Engineer: The binder covers a surface of SixA, a putative phosphohistidine phosphatase from Neisseriaceae, where a helix, strands and loops bring hydrophobic side chains together beside charged ones.

The target is: MQLILWRHAQAEEGDNDLARPLTTKGHKQARKMARFLQGKLSGGYHVWISEAERSRQTAAYLQHPAKVQAALNPDAAAQQVAEWLCGIASDEMVVIVGHQPWLGDLCAWLFTQTWQNNVYWSVKKGAIWWFECAQPLGSAPAQLRLMMTPAEIECSVKP

The starting minibinder, 64 residues long, is: QSFYEELEEAFEDALEKGDFVAIIKLMNMVNPDDDDDDDEEKNRFYNYMARLLIQYQERMRQQQ

Predicted complex (target, then binder):
């Protein structure tokens, strides 16, 4: 499984957490990352998002069908997300737009095969962590293929 | 010796020892999750650390 963990871009503050939309900067971040991903994702892939508006708006820049999964919501636990991932069988590419802290906890587990305590795997807003995972998930350390942030992407740069 | 040179040494030492807790903490010190600034040096170093993680995994796989 090619697993692309994508943190939603910068979002507005608000009283209704699930309804918080992207900021102007967040829209730029998501657009840059989506263009980068589109250059890498040729062919069949799946996109999963949480119920949060900020995850939907982030993924929308891929211009690719996305499926909503409440198990990916901001209040999820990384262990439960890992169990859900084991239930989706795929040798294809899977893009997941999600939230801290469970994204970072999942990254740490994929890399180390252990659930880390009292540590925080930093995942920047709009960034991706791309793993190649053996099946079943967790049977071996996942191979880190790429990390990219919106700030490091060259967009619309003339040669 | 600059702050980032000291962090690089600490990160390489942690990788050599396989100290994942130290690795994760060092990553967080340089580029906090909610730090959205335009600090180019922090961003380059954060990306450099990620490349070192990839290299570490490749070496460990070759040893197994």
């Amino acid at each position: 499984m090619q697993l692309i963990l994508w943190r939603h871009a910068q979002a507005e503050e608000g009283d209704n957490d699930l309804a918080r939309p992207l900021t102007t900067k967040g829209h730029k971040q998501a657009r840059k990352m989506a263009r980068f991903l589109q250059g890498k994702l040729s062919g069949g892939y799946h996109v999963w998002i949480s119920e949060a508006e900020r995850s939907r708006q982030t993924a929308a820049y891929l211009q690719h069908p996305a499926k909503v999964q409440a198990a990916l919501n901001p209040d999820a636990a990384a262990q439960q997300v890992a169990e859900w991932l084991c239930g989706i069988a795929s040798d294809e590419m899977v893009v997941i737009v999600g939230h801290q802290p469970w994204l970072g906890d999942l990254c740490a587990w994929l890399f180390t095969q252990t659930w880390q305590n009292n540590v925080y795997w930093s995942v920047k807003k709009g960034a991706i962590w791309w793993f190649e995972c053996a099946q079943p998930l967790g049977s071996a350390p996942a191979q880190l293929r790429l990390m990219m942030t919106p700030a490091e992407i060259e967009c619309s740069v003339k040669p | 010796q600059s702050f980032y040179e000291e962090l690089e040494e600490a990160f390489e030492d942690a990788l050599e020892k396989g100290d994942f807790v130290a690795i994760i903490k060092l990553m967080n010190m340089v580029n906090p999750d909610d730090d959205d600034d335009d600090d180019e040096e922090k961003n380059r170093f954060y990306n450099y650390m990620a490349r070192l993680l990839i290299q570490y995994q490749e070496r460990m796989r070759q040893q197994q």

Analyst: Every structure and binding effect here is computed, not measured. Each variant is compared with the parent, the best design so far.

Engineer: What does Q57→Y do in the binder's third helix?

Analyst: It scores far below the parent. Glutamine hydrogen-bonds to target Q143 and the backbone of A142 and L144. Tyrosine still lies against F111 and Q143 but loses those bonds, which probably explains the drop.

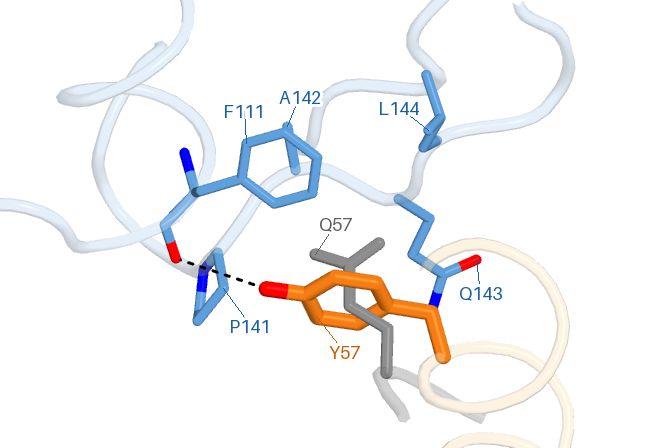
Q57→Y beside target F111 and A142 to L144, with the old side chain gray, the new one orange and target residues blue. In every panel, a dashed line is a polar contact in that particular model; the text counts only contacts that most of the models share.

Engineer: And R61→S, a turn further along?

Analyst: Predicted binding is about unchanged, so the parent stays. Serine gives up arginine's hydrogen bond to target Q143, suggesting that this bond contributes little.

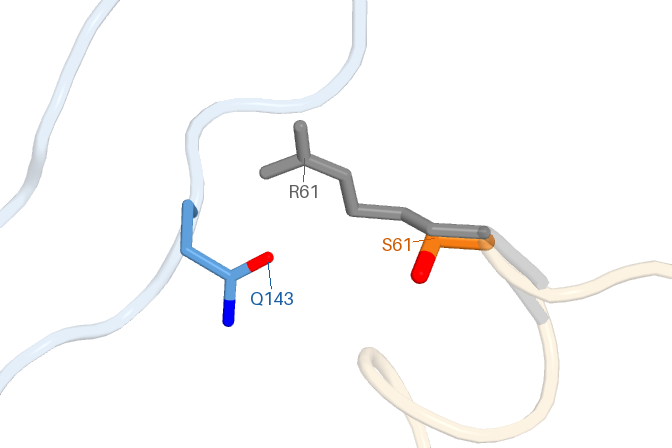
R61→S beside target Q143.

Engineer: What about L53→A in the same helix?

Analyst: It is predicted to diminish binding. Leucine nestles among target F111, W121, W129 and L144, whereas alanine reaches only F111, likely leaving a hydrophobic hollow underfilled.

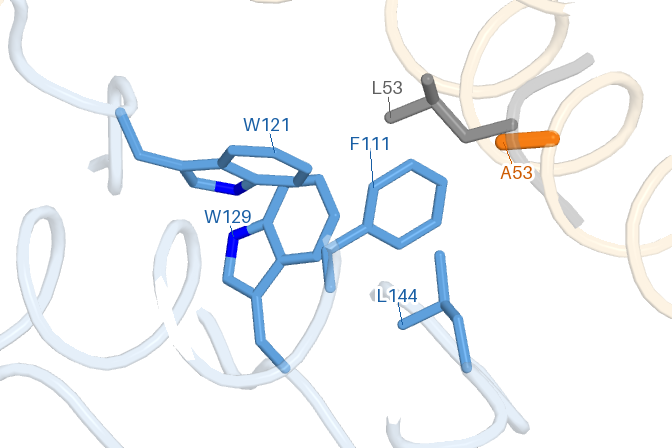
L53→A with target F111, W121, W129 and L144.

Engineer: How does Y46→V fare, earlier in that helix?

Analyst: The variant is predicted to bind more weakly. Tyrosine spans target S122, W129, M147 and T149 and hydrogen-bonds to the S122 backbone. Valine, short and without a hydroxyl, merely grazes M147.

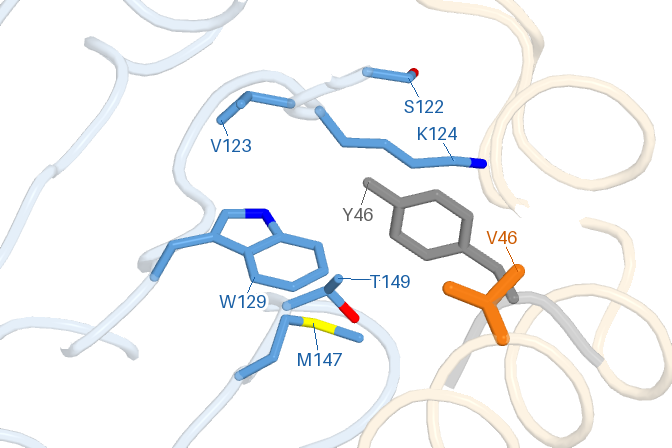
Y46→V with target S122, W129, M147 and T149.

Engineer: Suppose D33→E in the binder's loop comes with A50→V in the third helix.

Analyst: That pair scores above the parent and replaces it. Glutamate keeps aspartate's salt bridge to target R7 and hydrogen bond to Y120, though it loses the bond to the V123 backbone. Valine offers more hydrophobic surface to target M147, and binder F20 gains contact with A108, Q116 and V119. Neither mutation can be credited alone.

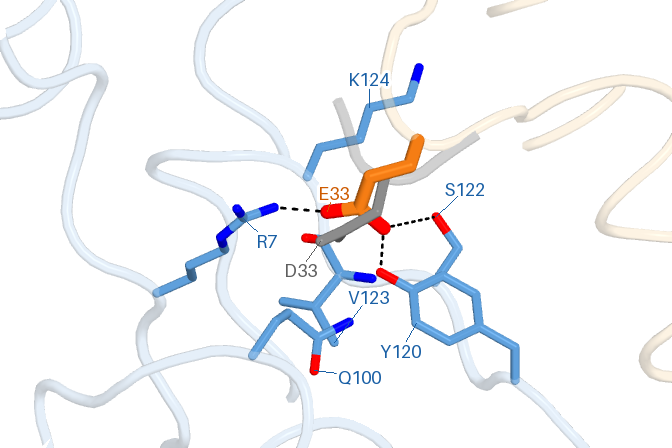
D33→E with target R7, Y120 and V123.

Engineer: What of S2→T at the amino terminus, N31→L in the loop and N43→R in the third helix?

Analyst: Together they are predicted to boost binding, and all are carried forward. Where asparagine only brushes target K124 and A151, R43 forms a salt bridge with E152. L31 stays against target K124 but sheds hydrogen bonds to it and S122, while binder P32 gains a backbone bond to K124. Position 2 makes no lasting contact either way. The new charge pair may help, even as binder E33 loses its bridge to R7, but no variant isolates it.

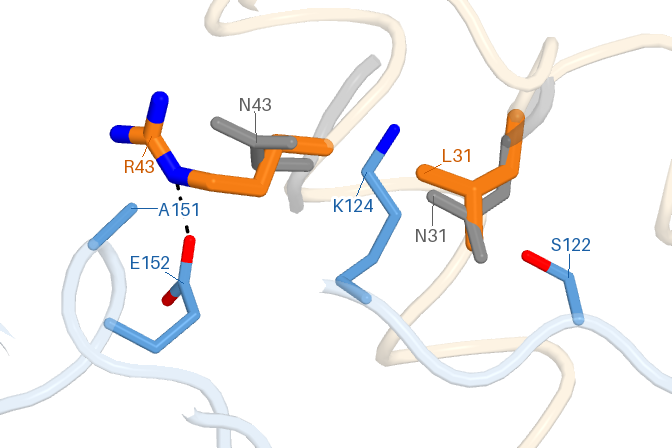
N31→L and N43→R with target S122, K124, A151 and E152.

Engineer: And P32→K with D34→Y, both in the loop?

Analyst: They are predicted to impair binding. Lysine loses proline's backbone hydrogen bond to target K124, while tyrosine keeps aspartate's and also leans on K124. Proline's rigidity may help shape the loop, though either mutation could be responsible.

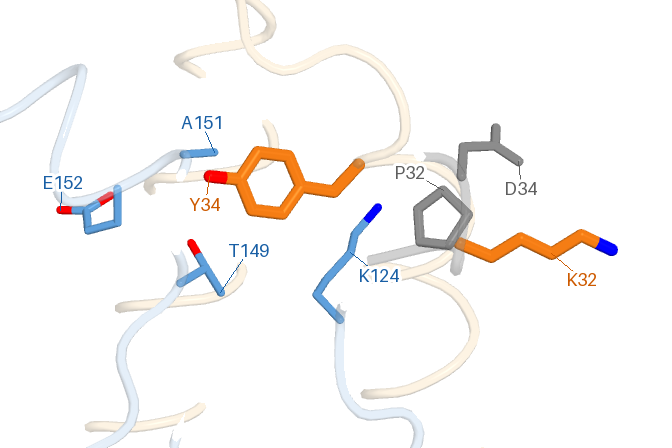
P32→K and D34→Y near target K124, with the old binder laid onto the new pose.

Engineer: What happens with F20→K, K25→R and M27→F in the second helix?

Analyst: This variant scores below the parent. K20 keeps target F111 and T112 and adds P141, but loses phenylalanine's contacts with A108, Q116, V119 and W121. R25 newly skims N118 and V119, and position 27 trades a faint touch on W129 for contact with W121. Binder Q57 also loses its bond to A142, so the cause is hard to place.

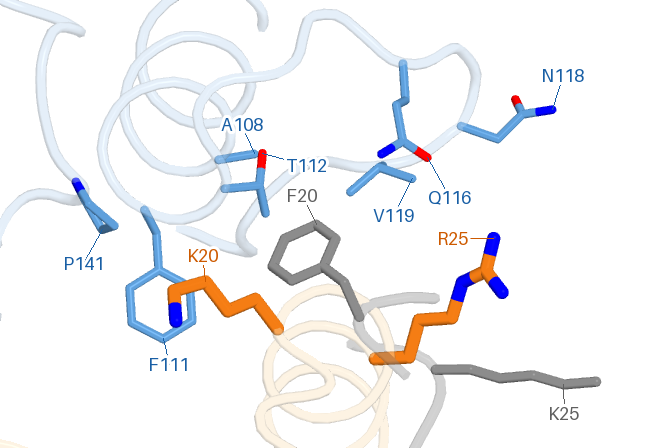
F20→K and K25→R with target F111, T112, N118, V119 and P141.

Engineer: How about N28→L in the second helix, E33→P in the loop and R61→V in the third helix?

Analyst: The combination is predicted to bind much more weakly. Leucine rests on target Y120 but cannot make asparagine's side-chain hydrogen bond to its backbone. Proline also meets Y120, replacing glutamate's faint contact with K124, and valine largely withdraws from Q143. The lost bond or a stiffer loop might be to blame.

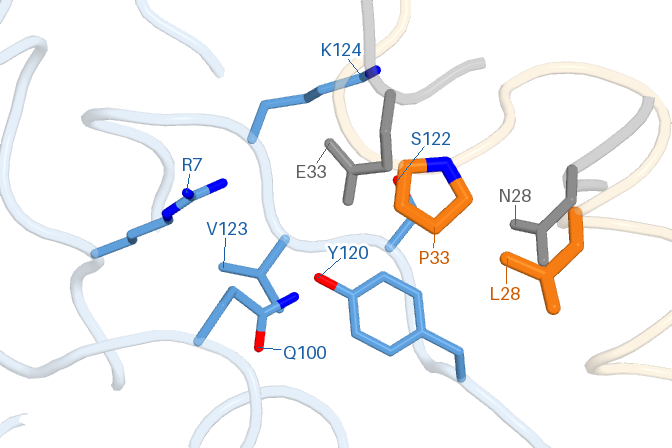
N28→L and E33→P with target R7, Y120 and K124.

Engineer: What does F20→K do alone?

Analyst: It scores about level with the parent, which keeps phenylalanine. Lysine covers less of the target, but lies along F111 and T112 and hydrogen-bonds to the F111 backbone. Binder I23 and I24 gain contact with F111, perhaps compensating.

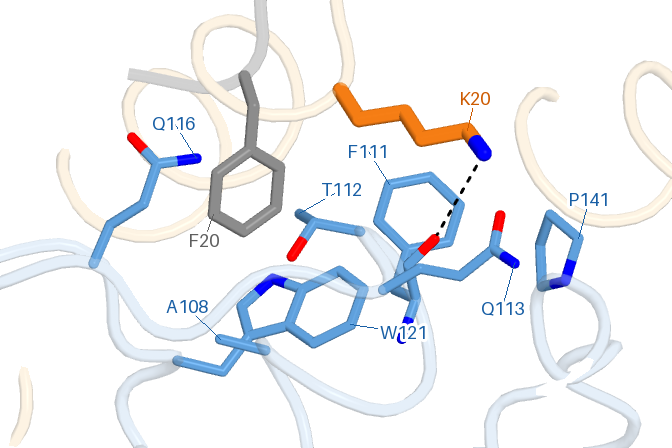
F20→K with target A108, F111, T112 and W121.

Engineer: And L31→I in the loop, with Y46→D and Q57→N in the third helix?

Analyst: They are predicted to diminish binding sharply. Isoleucine loses leucine's contact with target K124, and D46 exchanges tyrosine's contact with M147 for a salt bridge to K124. Asparagine retains glutamine's bonds to the A142 and L144 backbone. The new charge pair apparently cannot offset the lost packing, although the individual effects are unresolved.

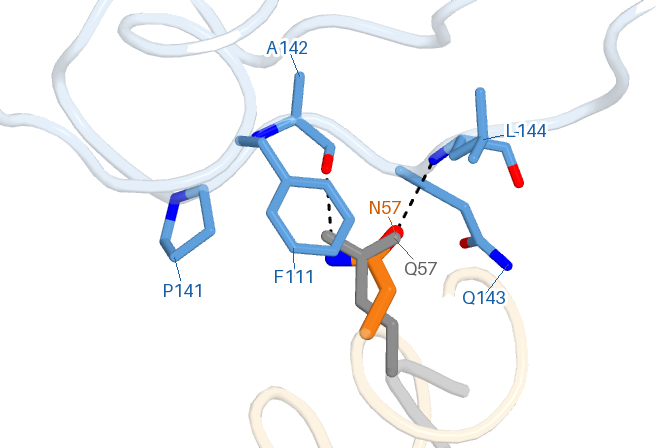
Q57→N with target F111, A142, Q143 and L144.

Engineer: What if L53→A is paired with E58→V in the same helix?

Analyst: The result scores far below the parent. Alanine loses target L144 and scarcely reaches F111, while position 58 stays marginal near Q143. Given the earlier result for L53→A alone, losing leucine probably accounts for some of this.

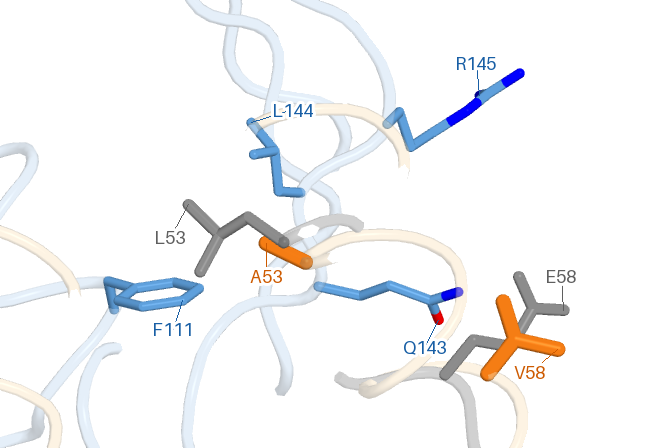
L53→A and E58→V with target F111, Q143, L144 and R145.

Engineer: How does M27→F behave by itself?

Analyst: It is predicted to impair binding severely. Methionine only grazes target W129, and phenylalanine only grazes W121, so local contacts explain little. Binder F20 loses A108, Q116 and V119, hinting that the rigid ring shifts the second helix.

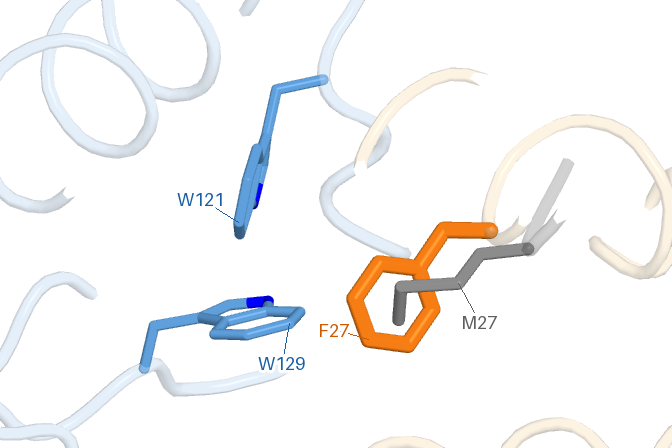
M27→F with target W121 and W129.

Engineer: What about D35→A in the loop?

Analyst: This variant is predicted to bind more tightly and becomes the parent. Aspartate hardly touches target Q10, whereas alanine's backbone hydrogen-bonds to K124. Binder E33 also regains its salt bridge to R7 and bonds to Q100. Removing a charge from this very acidic loop may let it settle against the target.

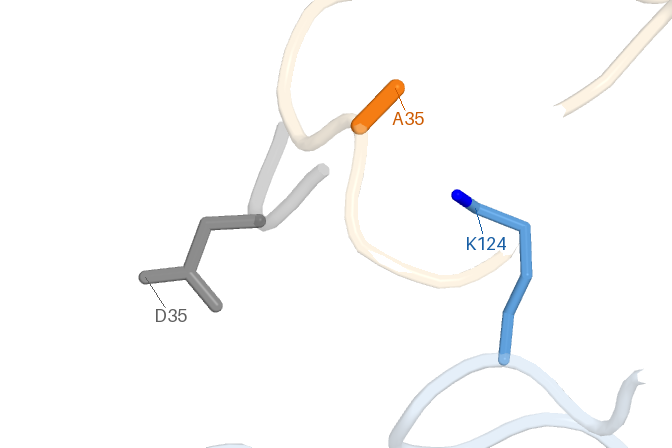
D35→A near target K124, with the old binder laid onto the new pose.

Engineer: And M27→F on this parent?

Analyst: It scores far below the parent. Methionine's light touch on target W129 gives way to no stable contact, and binder F20 again loses A108, Q116 and V119, consistent with an indirect disturbance.

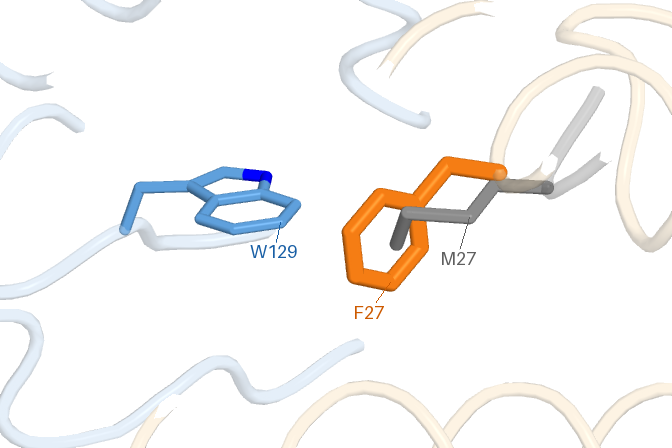
M27→F beside target W129.

Engineer: What does F20→T do in the second helix?

Analyst: It is predicted to diminish binding. Of phenylalanine's broad patch, threonine keeps only target F111 and T112, and binder P32 loses its bond to K124. Lysine, tolerated in the previous parent, is longer and bonds to the F111 backbone, which may explain the difference.

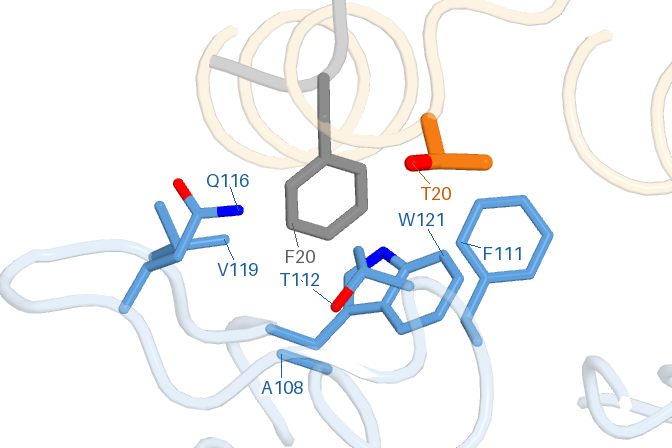
F20→T with target A108, F111, T112, Q116, V119 and W121.

Engineer: And M27→F together with N47→M in the third helix?

Analyst: That variant is predicted to bind far more weakly. M47 lies against target M147 and E152 but forfeits asparagine's hydrogen bond to E152. F27 makes no lasting contact, and binder F20 again loses part of its patch. M27→F alone could account for the drop, leaving the effect of N47→M uncertain.

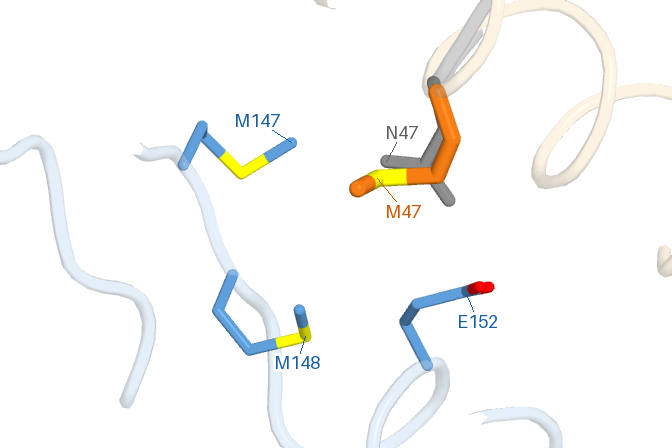
N47→M with target M147, M148 and E152.

Engineer: Which design comes out best overall?

Analyst: The one carrying S2→T, N31→L, D33→E, D35→A, N43→R and A50→V. It scores far above the start, and its interface is predicted with confidence.

Its sequence is: QTFYEELEEAFEDALEKGDFVAIIKLMNMVLPEDADDDDEEKRRFYNYMVRLLIQYQERMRQQQ

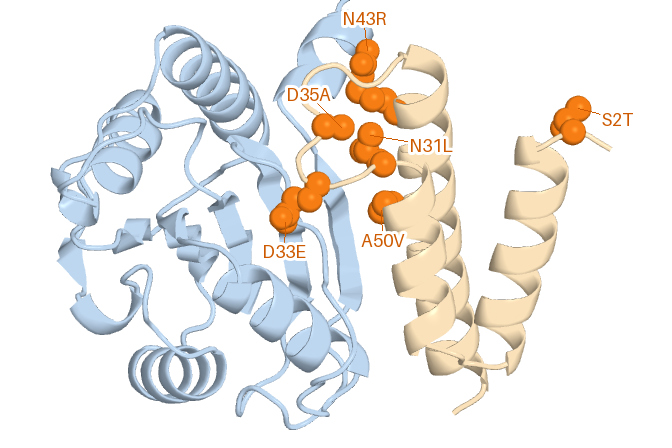
The final complex, with the target pale blue, the binder pale orange and side chains that differ from the start as orange spheres.

Engineer: So what does this target want from a binder?

Analyst: The predictions favor a hydrophobic center with well-placed polar groups around it. In the third helix, that means leucine at 53 against target F111 and L144, a large aromatic such as tyrosine at 46 against M147, and glutamine at 57 bonding to the A142 and L144 backbone. Valine at 50 and arginine at 43, facing M147 and E152, are favored only as parts of combinations. In the second helix, phenylalanine or lysine serves at 20, beside target F111 and T112. The loop does best with alanine at 35, its backbone available to target K124, and an acidic residue at 33 facing R7.

The predictions disfavor small side chains at binder positions 20, 46 and 53, tyrosine at 57, and especially phenylalanine at 27, even though that position hardly meets the target.